# Changing a minibinder against Cuniculiplasma adenylate kinase

The target is adenylate kinase from Cuniculiplasma.

Target sequence: MHLSGAMNMNFNISVTGVPGTGKSTLCNLLASSGYEVIDLNKFSIKVGCTQNDEVDLDCLIQWIRSDMGKILDSHYSHLLPSFAVILMECSPEVLEKRLMERGYNRKKITENMDCLMSDCIWYECTENYPRNRILRLNTDDNKESKNLVDAVNFIRKMEMKHNGT

Starting binder sequence: MYRIYLGIETGKGTAEEVERGKEELRRDYERAYSAGSAELAEIYASLLEAFDIYLEFVESGDEEILEEALEILRYAQYRLRKALSR

Predicted complex (target, then binder):
């Protein structure tokens, strides 16, 4: 079942969160539901927007238009031209376990845990978006179907909001 | 400081661990104050406040006190990350 024709968005939706909070799982489900997803880490490499093995946001912003109709997938996507944001979260204990299972070294685990515990992405979102354009989804219990339903409902609400004055 | 912050976030950090963290934060506060950085000094003072409120939680077990400490702690940590990244 596709929603093609009914879901021709003129705006972007950011899916963001600290690595390990469930962004890829949700984005894969959104892609299977007919949304067009950009993996920003892969895209930045493809277009040459990396500097010292890190993403160059000033470069990347020049490639990302506000009206592309894309789901923007990365831990920094909320800093790009998007109408609304889906913020993926989990508890610190769950995140630490997931990062250890992924084989992250101690330094990388600490960096991601510091970001999560400081709520830094949440505060960055509230600085750039009104609260009613931010959806927070928790992945502690891995209820993927519920999170997909909530995400799709939110995106449809944002489409109505963006198109309706 | 990572383990101390994690202990506070989970409500499992001991008073002894938090007191050790306060000693480090007091030194950070004094350095910021002496260097004339009002912003950093205020941030470290907020971190110290959050640690003090957490210590009240350790004594009382009152989850509302823990929530108060976490709100202050998270915002102060965000301000610190932002200030140090400039």

None of these binders was made or tested, so every structure and binding effect is computed rather than measured.

## Round 1

The changes are p.Thr10Lys+p.Arg74Val. The binder's Thr10, in helix 1, rests against target Glu93, and its Arg74, in helix 4, against target Asp119.

Together they are predicted to worsen binding greatly, so the starting design remains the running best. The variant has no reliable placement on the target, and neither change can be blamed individually.

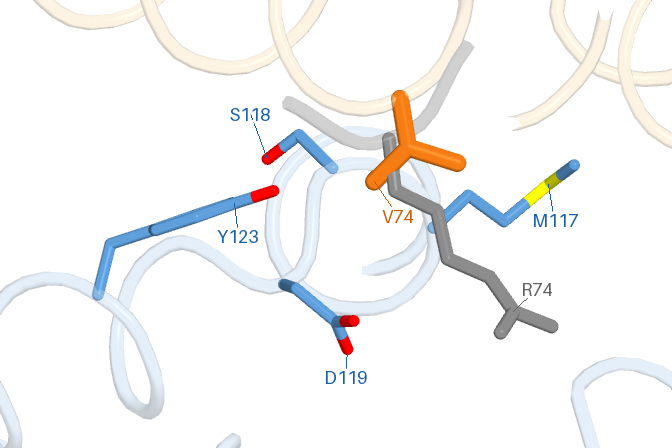
The p.Arg74Val change near target Met117, Ser118, Asp119 and Tyr123, with the old side chain gray, the new one orange and target residues blue. Dashes in these pictures mark polar contacts in a single prediction; the description keeps to bonds found in a majority of the models.

## Round 2

The change is p.Gln77Met. Binder Gln77, in helix 4, hydrogen-bonds to the backbone of target Met117 and touches target Ser118.

By the model's reckoning, the variant binds about as well as the running best, and it is not kept. Methionine touches both target residues without the hydrogen bond, while binder Tyr5 loses contact with Met117. A flexible chain of similar size may be an adequate substitute here.

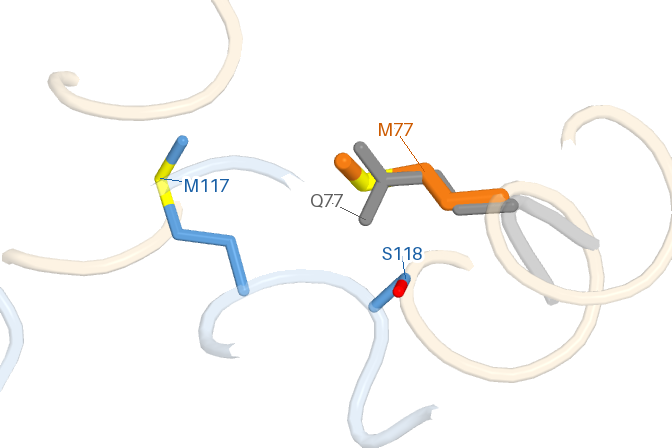
The p.Gln77Met change beside target Met117 and Ser118.

## Round 3

The changes are p.Gly13Ala+p.Glu23Ala. Binder Gly13 lies in a loop and Glu23 in helix 2, and neither has a lasting contact with the target.

Relative to the running best, the predicted interaction is neither stronger nor weaker, and the pair is dropped. The alanines also stay clear of the target, which probably explains the lack of effect.

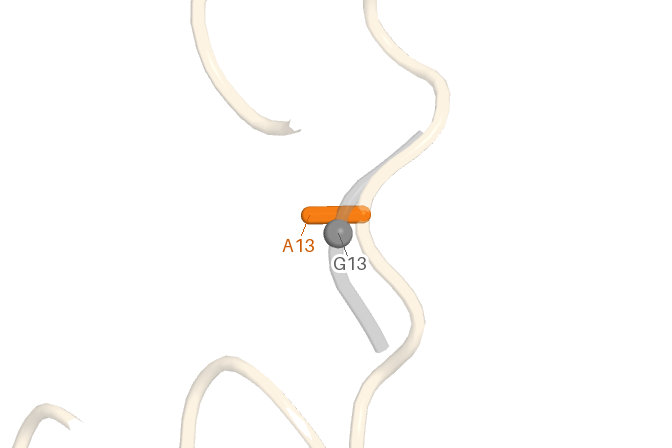
The p.Gly13Ala change, with no target residue near enough to draw.

## Round 4

The change is p.Tyr78Glu. Binder Tyr78, in helix 4, lies against target Cys120, Tyr123 and Glu127, and hydrogen-bonds to Glu127.

The predicted outlook for binding is strongly negative, so tyrosine stays. No dependable pose emerges. Glutamate gives up the broad ring and brings negative charge toward target Glu124 and Glu127, and either could be costly.

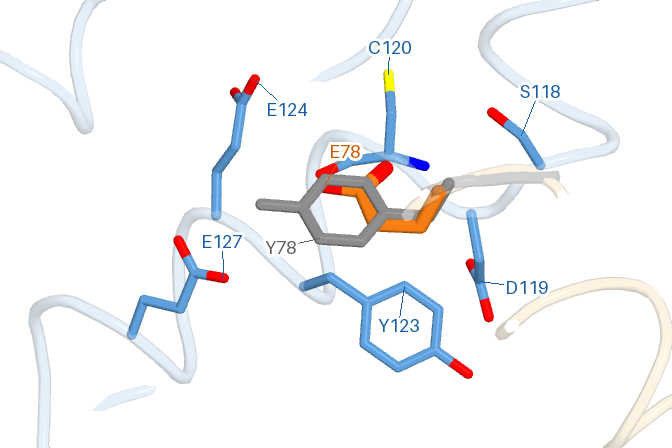
The p.Tyr78Glu variant laid onto the earlier design's pose, near target Cys120, Tyr123, Glu124 and Glu127.

## Round 5

The change is p.Tyr2Arg. Binder Tyr2, in helix 1, hydrogen-bonds to target Glu96 and nestles against target Thr110, Met113 and Met117.

The computed result for binding is a large loss relative to the running best, and the change is discarded. The variant's position is uncertain. Arginine can donate hydrogen bonds, but its charged tip is probably a poor replacement for a ring beside two methionines.

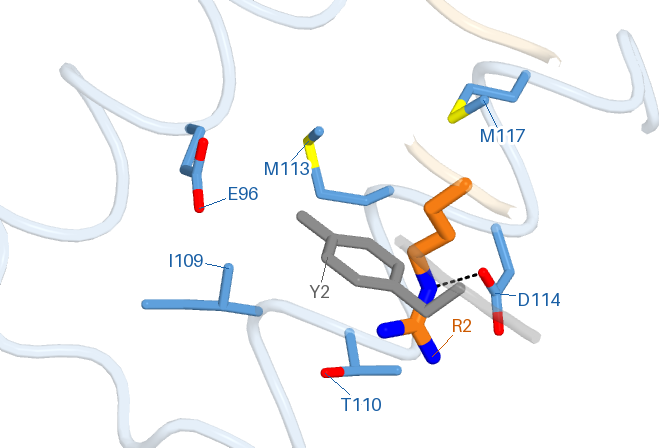
The p.Tyr2Arg change among target Glu96, Thr110, Met113 and Met117.

## Round 6

The change is p.Glu9Lys. Binder Glu9, in helix 1, leans on target Met117.

Predicted binding is sharply down against the running best, so the change is rejected. With no trustworthy pose, the cause is unclear. Although the target site is rich in acidic residues, this position faces a methionine, which offers lysine no charge partner.

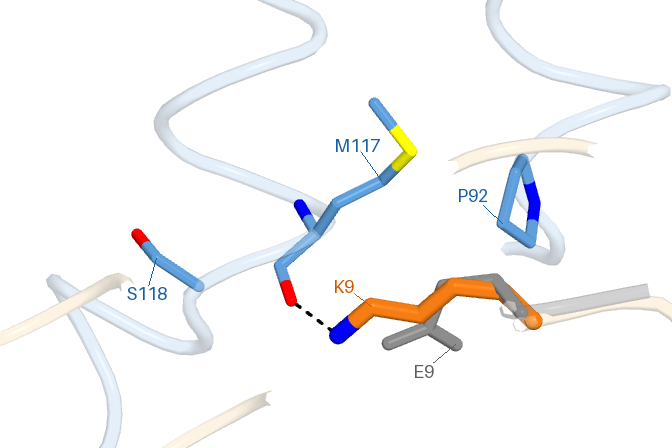
The p.Glu9Lys change near target Pro92, Met117 and Ser118.

## Round 7

Consider p.Glu9His, which replaces the same binder glutamate beside target Met117.

It is predicted to improve binding greatly, and the variant becomes the running best. Histidine also touches Met117, so the contacts alone do not explain the gain. A compact, mostly uncharged ring may suit methionine better than either glutamate or lysine does.

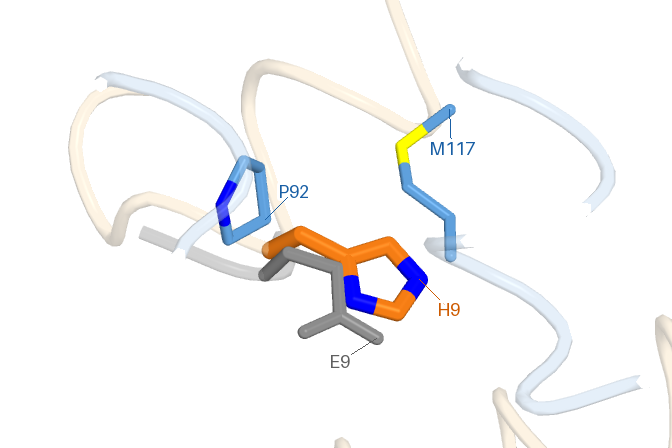
The p.Glu9His change beside target Pro92 and Met117.

## Round 8

The change is p.Leu6Gln. Binder Leu6, in helix 1, also presses against target Met117.

By the model's reckoning, this is a much weaker binder than the running best, and it is set aside. It finds no convincing pose. Burying a polar amide against methionine probably costs favorable interactions with water while returning little.

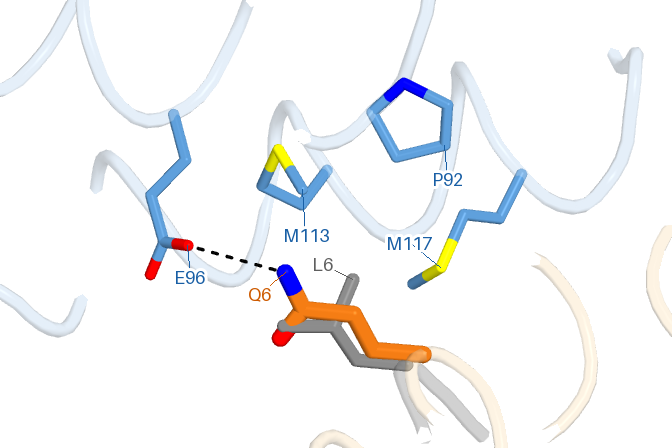
The p.Leu6Gln change near target Pro92, Glu96, Met113 and Met117.

## Round 9

The changes are p.Arg74Thr+p.Arg81Trp, both in binder helix 4. In the running best, Arg74 forms a salt bridge with target Asp119, and Arg81 lies along target Cys115 and Cys120.

The pair makes the predicted interaction weaker and is not kept. Thr74 touches target Ser118 and Asp119 without a salt bridge, while Trp81 retains Cys120 and trades Cys115 for target Glu124. Binder Leu6 also reaches target Pro92 and Met113. Removing two positive charges from beside an acidic surface may hurt, but the two effects cannot be separated.

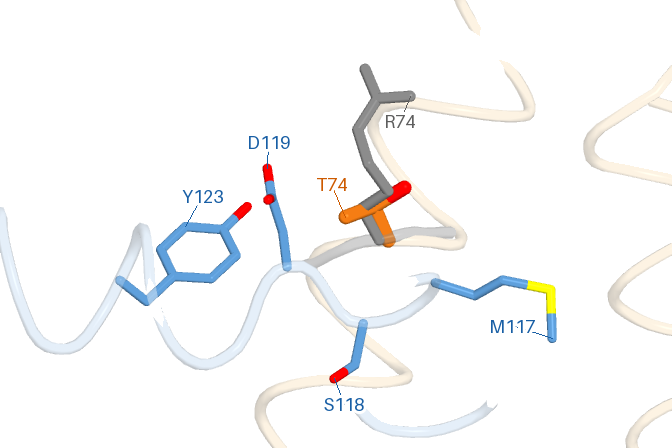
The p.Arg74Thr change near target Met117, Ser118, Asp119 and Tyr123.

## Round 10

The change is p.Tyr5Phe. Binder Tyr5, in helix 1, touches target Met117.

The predicted binding outlook is neutral, so the running best keeps tyrosine. Phenylalanine preserves the Met117 contact, which suggests that the hydroxyl contributes little here.

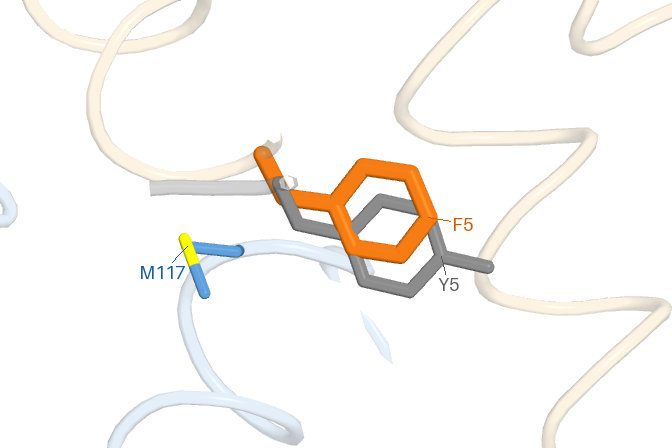
The p.Tyr5Phe change beside target Met117.

## Round 11

The changes are p.Tyr2Arg+p.Leu6Val. Both binder residues touch target Met117, and Tyr2 also meets target Thr110 and Met113 and hydrogen-bonds to target Glu96.

The computed result is a large loss of binding, and the pair is discarded. Arg2 keeps Thr110 and forms a salt bridge with target Asp114, but loses Glu96 and both methionines. Val6 still touches Met117. Elsewhere, binder Arg3 loses its salt bridge with Glu96, and binder Arg81 leaves target Cys120.

The new salt bridge apparently cannot repay these losses. Since p.Tyr2Arg fares badly alone in round 5, valine's share is unknown.

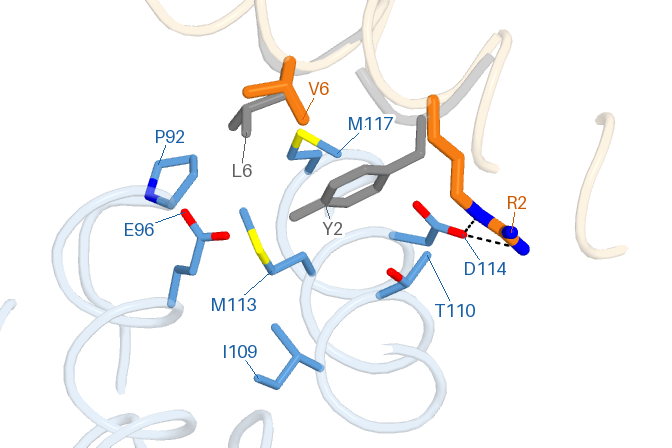
The p.Tyr2Arg+p.Leu6Val changes near target Glu96, Thr110, Met113, Asp114 and Met117.

## Round 12

The change is p.Tyr78Ser. Binder Tyr78 covers target Cys120 and Tyr123 and hydrogen-bonds to target Glu127.

Predicted binding is far down against the running best, so tyrosine stays. The variant cannot be placed with confidence. Serine is uncharged yet fares poorly like glutamate, suggesting that the ring's surface and reach matter, and that a hydroxyl on a short side chain is not enough.

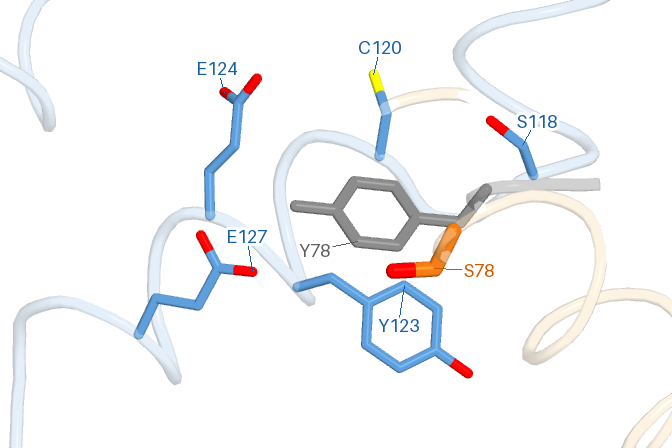
The p.Tyr78Ser variant laid onto the earlier design's pose, near target Cys120, Tyr123 and Glu127.

## Round 13

Consider p.Leu6Ala, which shortens the binder leucine that meets target Met117.

It is expected to worsen binding greatly and is not adopted. No reliable pose is found. Alanine is nonpolar but probably too small to fill the space. Together with the glutamine result, this suggests a need for both bulk and hydrophobicity.

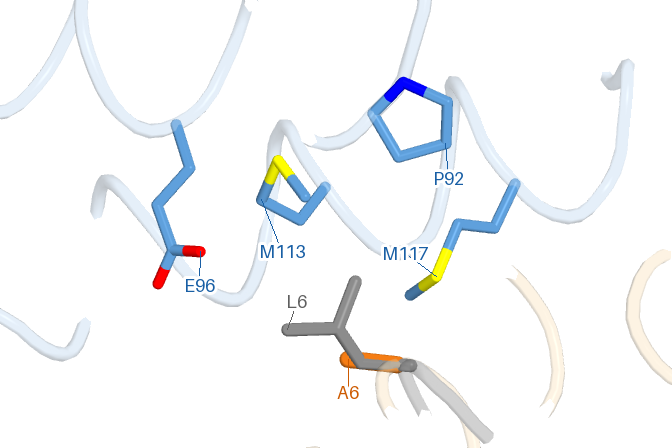
The p.Leu6Ala change near target Pro92, Glu96, Met113 and Met117.

## Round 14

The change is p.Arg74Met. Binder Arg74 lies against target Asp119 and pairs with its charge.

By the model's reckoning, the variant binds far more weakly than the running best, and it is dropped. Methionine still touches Asp119 but cannot form the salt bridge. A long, greasy chain may shield the carboxylate from water while offering no polar partner in return.

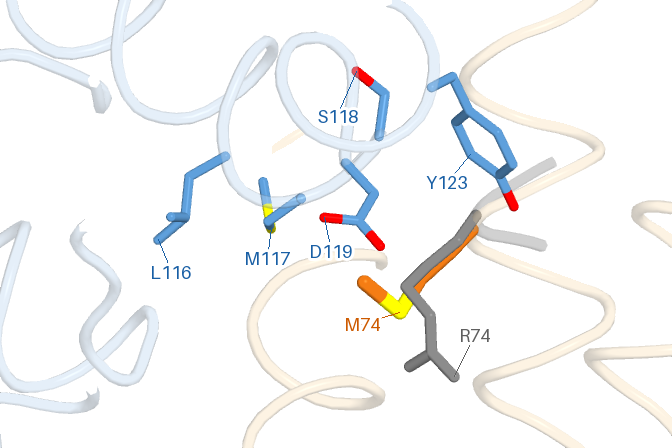
The p.Arg74Met change near target Met117, Ser118, Asp119 and Tyr123.

## Round 15

The change is p.Arg81Asp. Binder Arg81 stretches across target Cys115 and Cys120.

The change makes the predicted interaction weaker and is not retained. Asp81 has no lasting target contact. Binder Lys82 gains a salt bridge with target Glu124, but binder Arg3 loses its own with target Glu96. Aspartate is probably too short to reach the cysteines, and its charge may sit poorly near target Glu111 and Asp114.

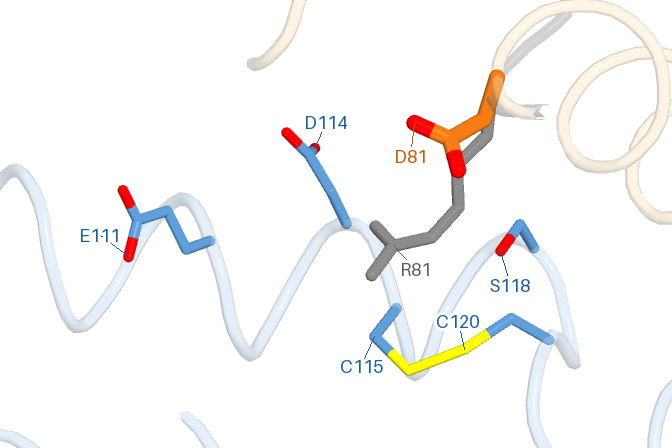
The p.Arg81Asp change near target Glu111, Asp114, Cys115 and Cys120.

## Round 16

The change is p.Gln77Ile. In the running best, binder Gln77 touches target Ser118.

The predicted outlook is strongly negative, so glutamine stays. The variant has no well-defined pose. Methionine is tolerated in round 2, so lost polarity is an unlikely explanation by itself. Isoleucine's branch near the backbone may crowd the site.

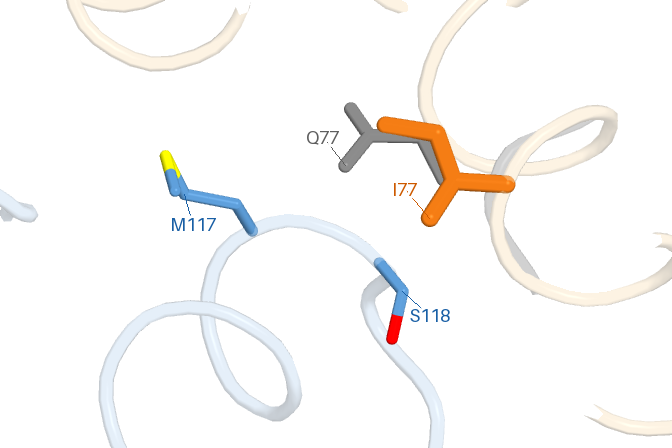
The p.Gln77Ile change beside target Met117 and Ser118.

## Round 17

The change is p.Gln77Tyr, at the same binder position facing target Ser118.

The computed result is a loss of binding relative to the running best, and the change is rejected. Tyr77 keeps Ser118 and hydrogen-bonds to target Asp114. Binder His9 gains a hydrogen bond to the backbone of target Met117, binder Tyr78 reaches Ser118, and binder Arg81 shifts from target Cys120 toward Asp114.

These added contacts do not account for the decline. The rigid ring may disturb its neighbors' fit in a way that slender glutamine and methionine do not.

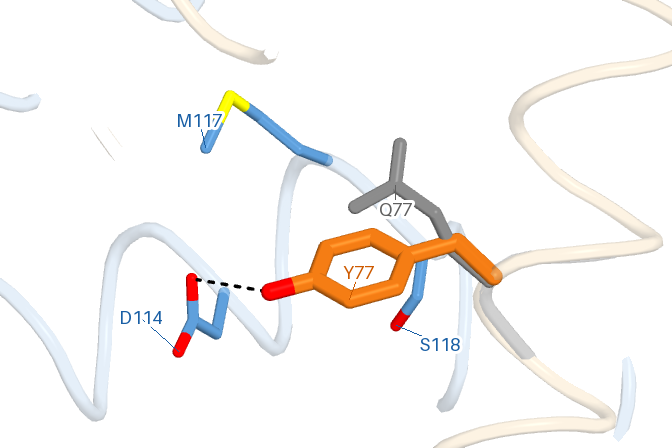
The p.Gln77Tyr change near target Asp114, Met117 and Ser118.

## Round 18

The changes are p.Leu6Phe+p.Arg74Ser. Binder Leu6 contacts target Met117, and binder Arg74 forms the salt bridge with target Asp119.

Predicted binding is up against the running best, and both changes are carried forward. Phe6 spreads across target Pro92, Glu93, Glu96, Met113 and Met117. Ser74 gives up Asp119, touches target Ser118 and hydrogen-bonds to the backbone of Met117, as binder His9 now does too.

The ring plausibly fills space that leucine leaves open, while serine supplies a polar contact that methionine cannot. Neither change is tried alone, so the credit belongs to the pair.

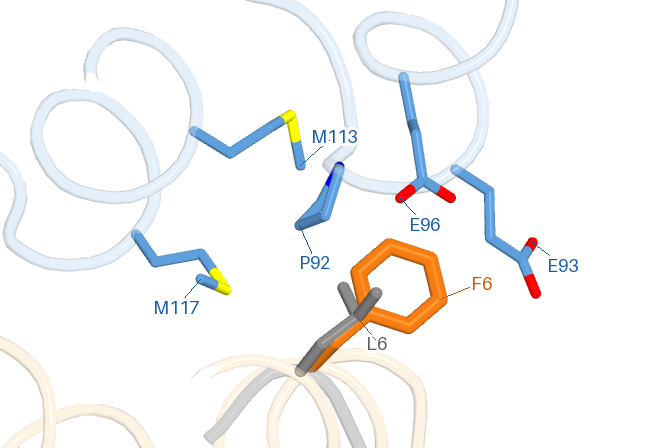
The p.Leu6Phe change among target Pro92, Glu93, Glu96, Met113 and Met117.

## The final design

The best design overall carries p.Leu6Phe+p.Glu9His+p.Arg74Ser. It is predicted to bind much better than the starting design, with a confidently modelled interface.

Final binder sequence: MYRIYFGIHTGKGTAEEVERGKEELRRDYERAYSAGSAELAEIYASLLEAFDIYLEFVESGDEEILEEALEILSYAQYRLRKALSR

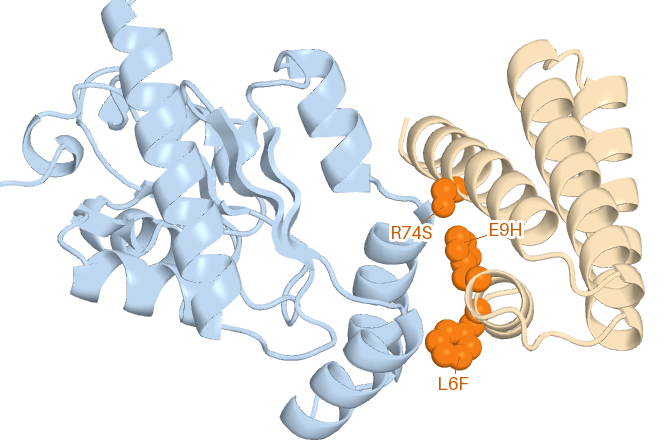
The whole final complex, with the target pale blue, the binder pale orange and the side chains that differ from the start shown as orange spheres.

## What this target wants from a binder

The predictions favor rings from binder helix 1 gathered around target Met117. Tyr2 covers the target's Met113 and Met117 while hydrogen-bonding to its Glu96. Position 5 accepts tyrosine or phenylalanine. Position 6 favors hydrophobic bulk, with phenylalanine in the best design, and histidine at position 9 gives the clearest gain from a single change. Alongside these, binder Arg3 and Lys12 form salt bridges with target Glu96 and Glu93, respectively, though neither is varied.

In binder helix 4, the predictions favor Tyr78 against target Cys120 and Tyr123, with its hydroxyl reaching target Glu127. They favor a flexible, unbranched glutamine or methionine at position 77, and the long arginine at position 81 over the target's cysteines. Position 74 appears to want a suitable polar partner: arginine with target Asp119 or, in combination with Phe6, serine with the target's Met117 backbone.

The predictions disfavor arginine at binder position 2, glutamine or alanine at 6, lysine at 9, methionine at 74, isoleucine or tyrosine at 77, glutamate or serine at 78, and aspartate at 81. Although the site is acidic, they favor a close, largely uncharged fit around target Met117 over adding positive charge there.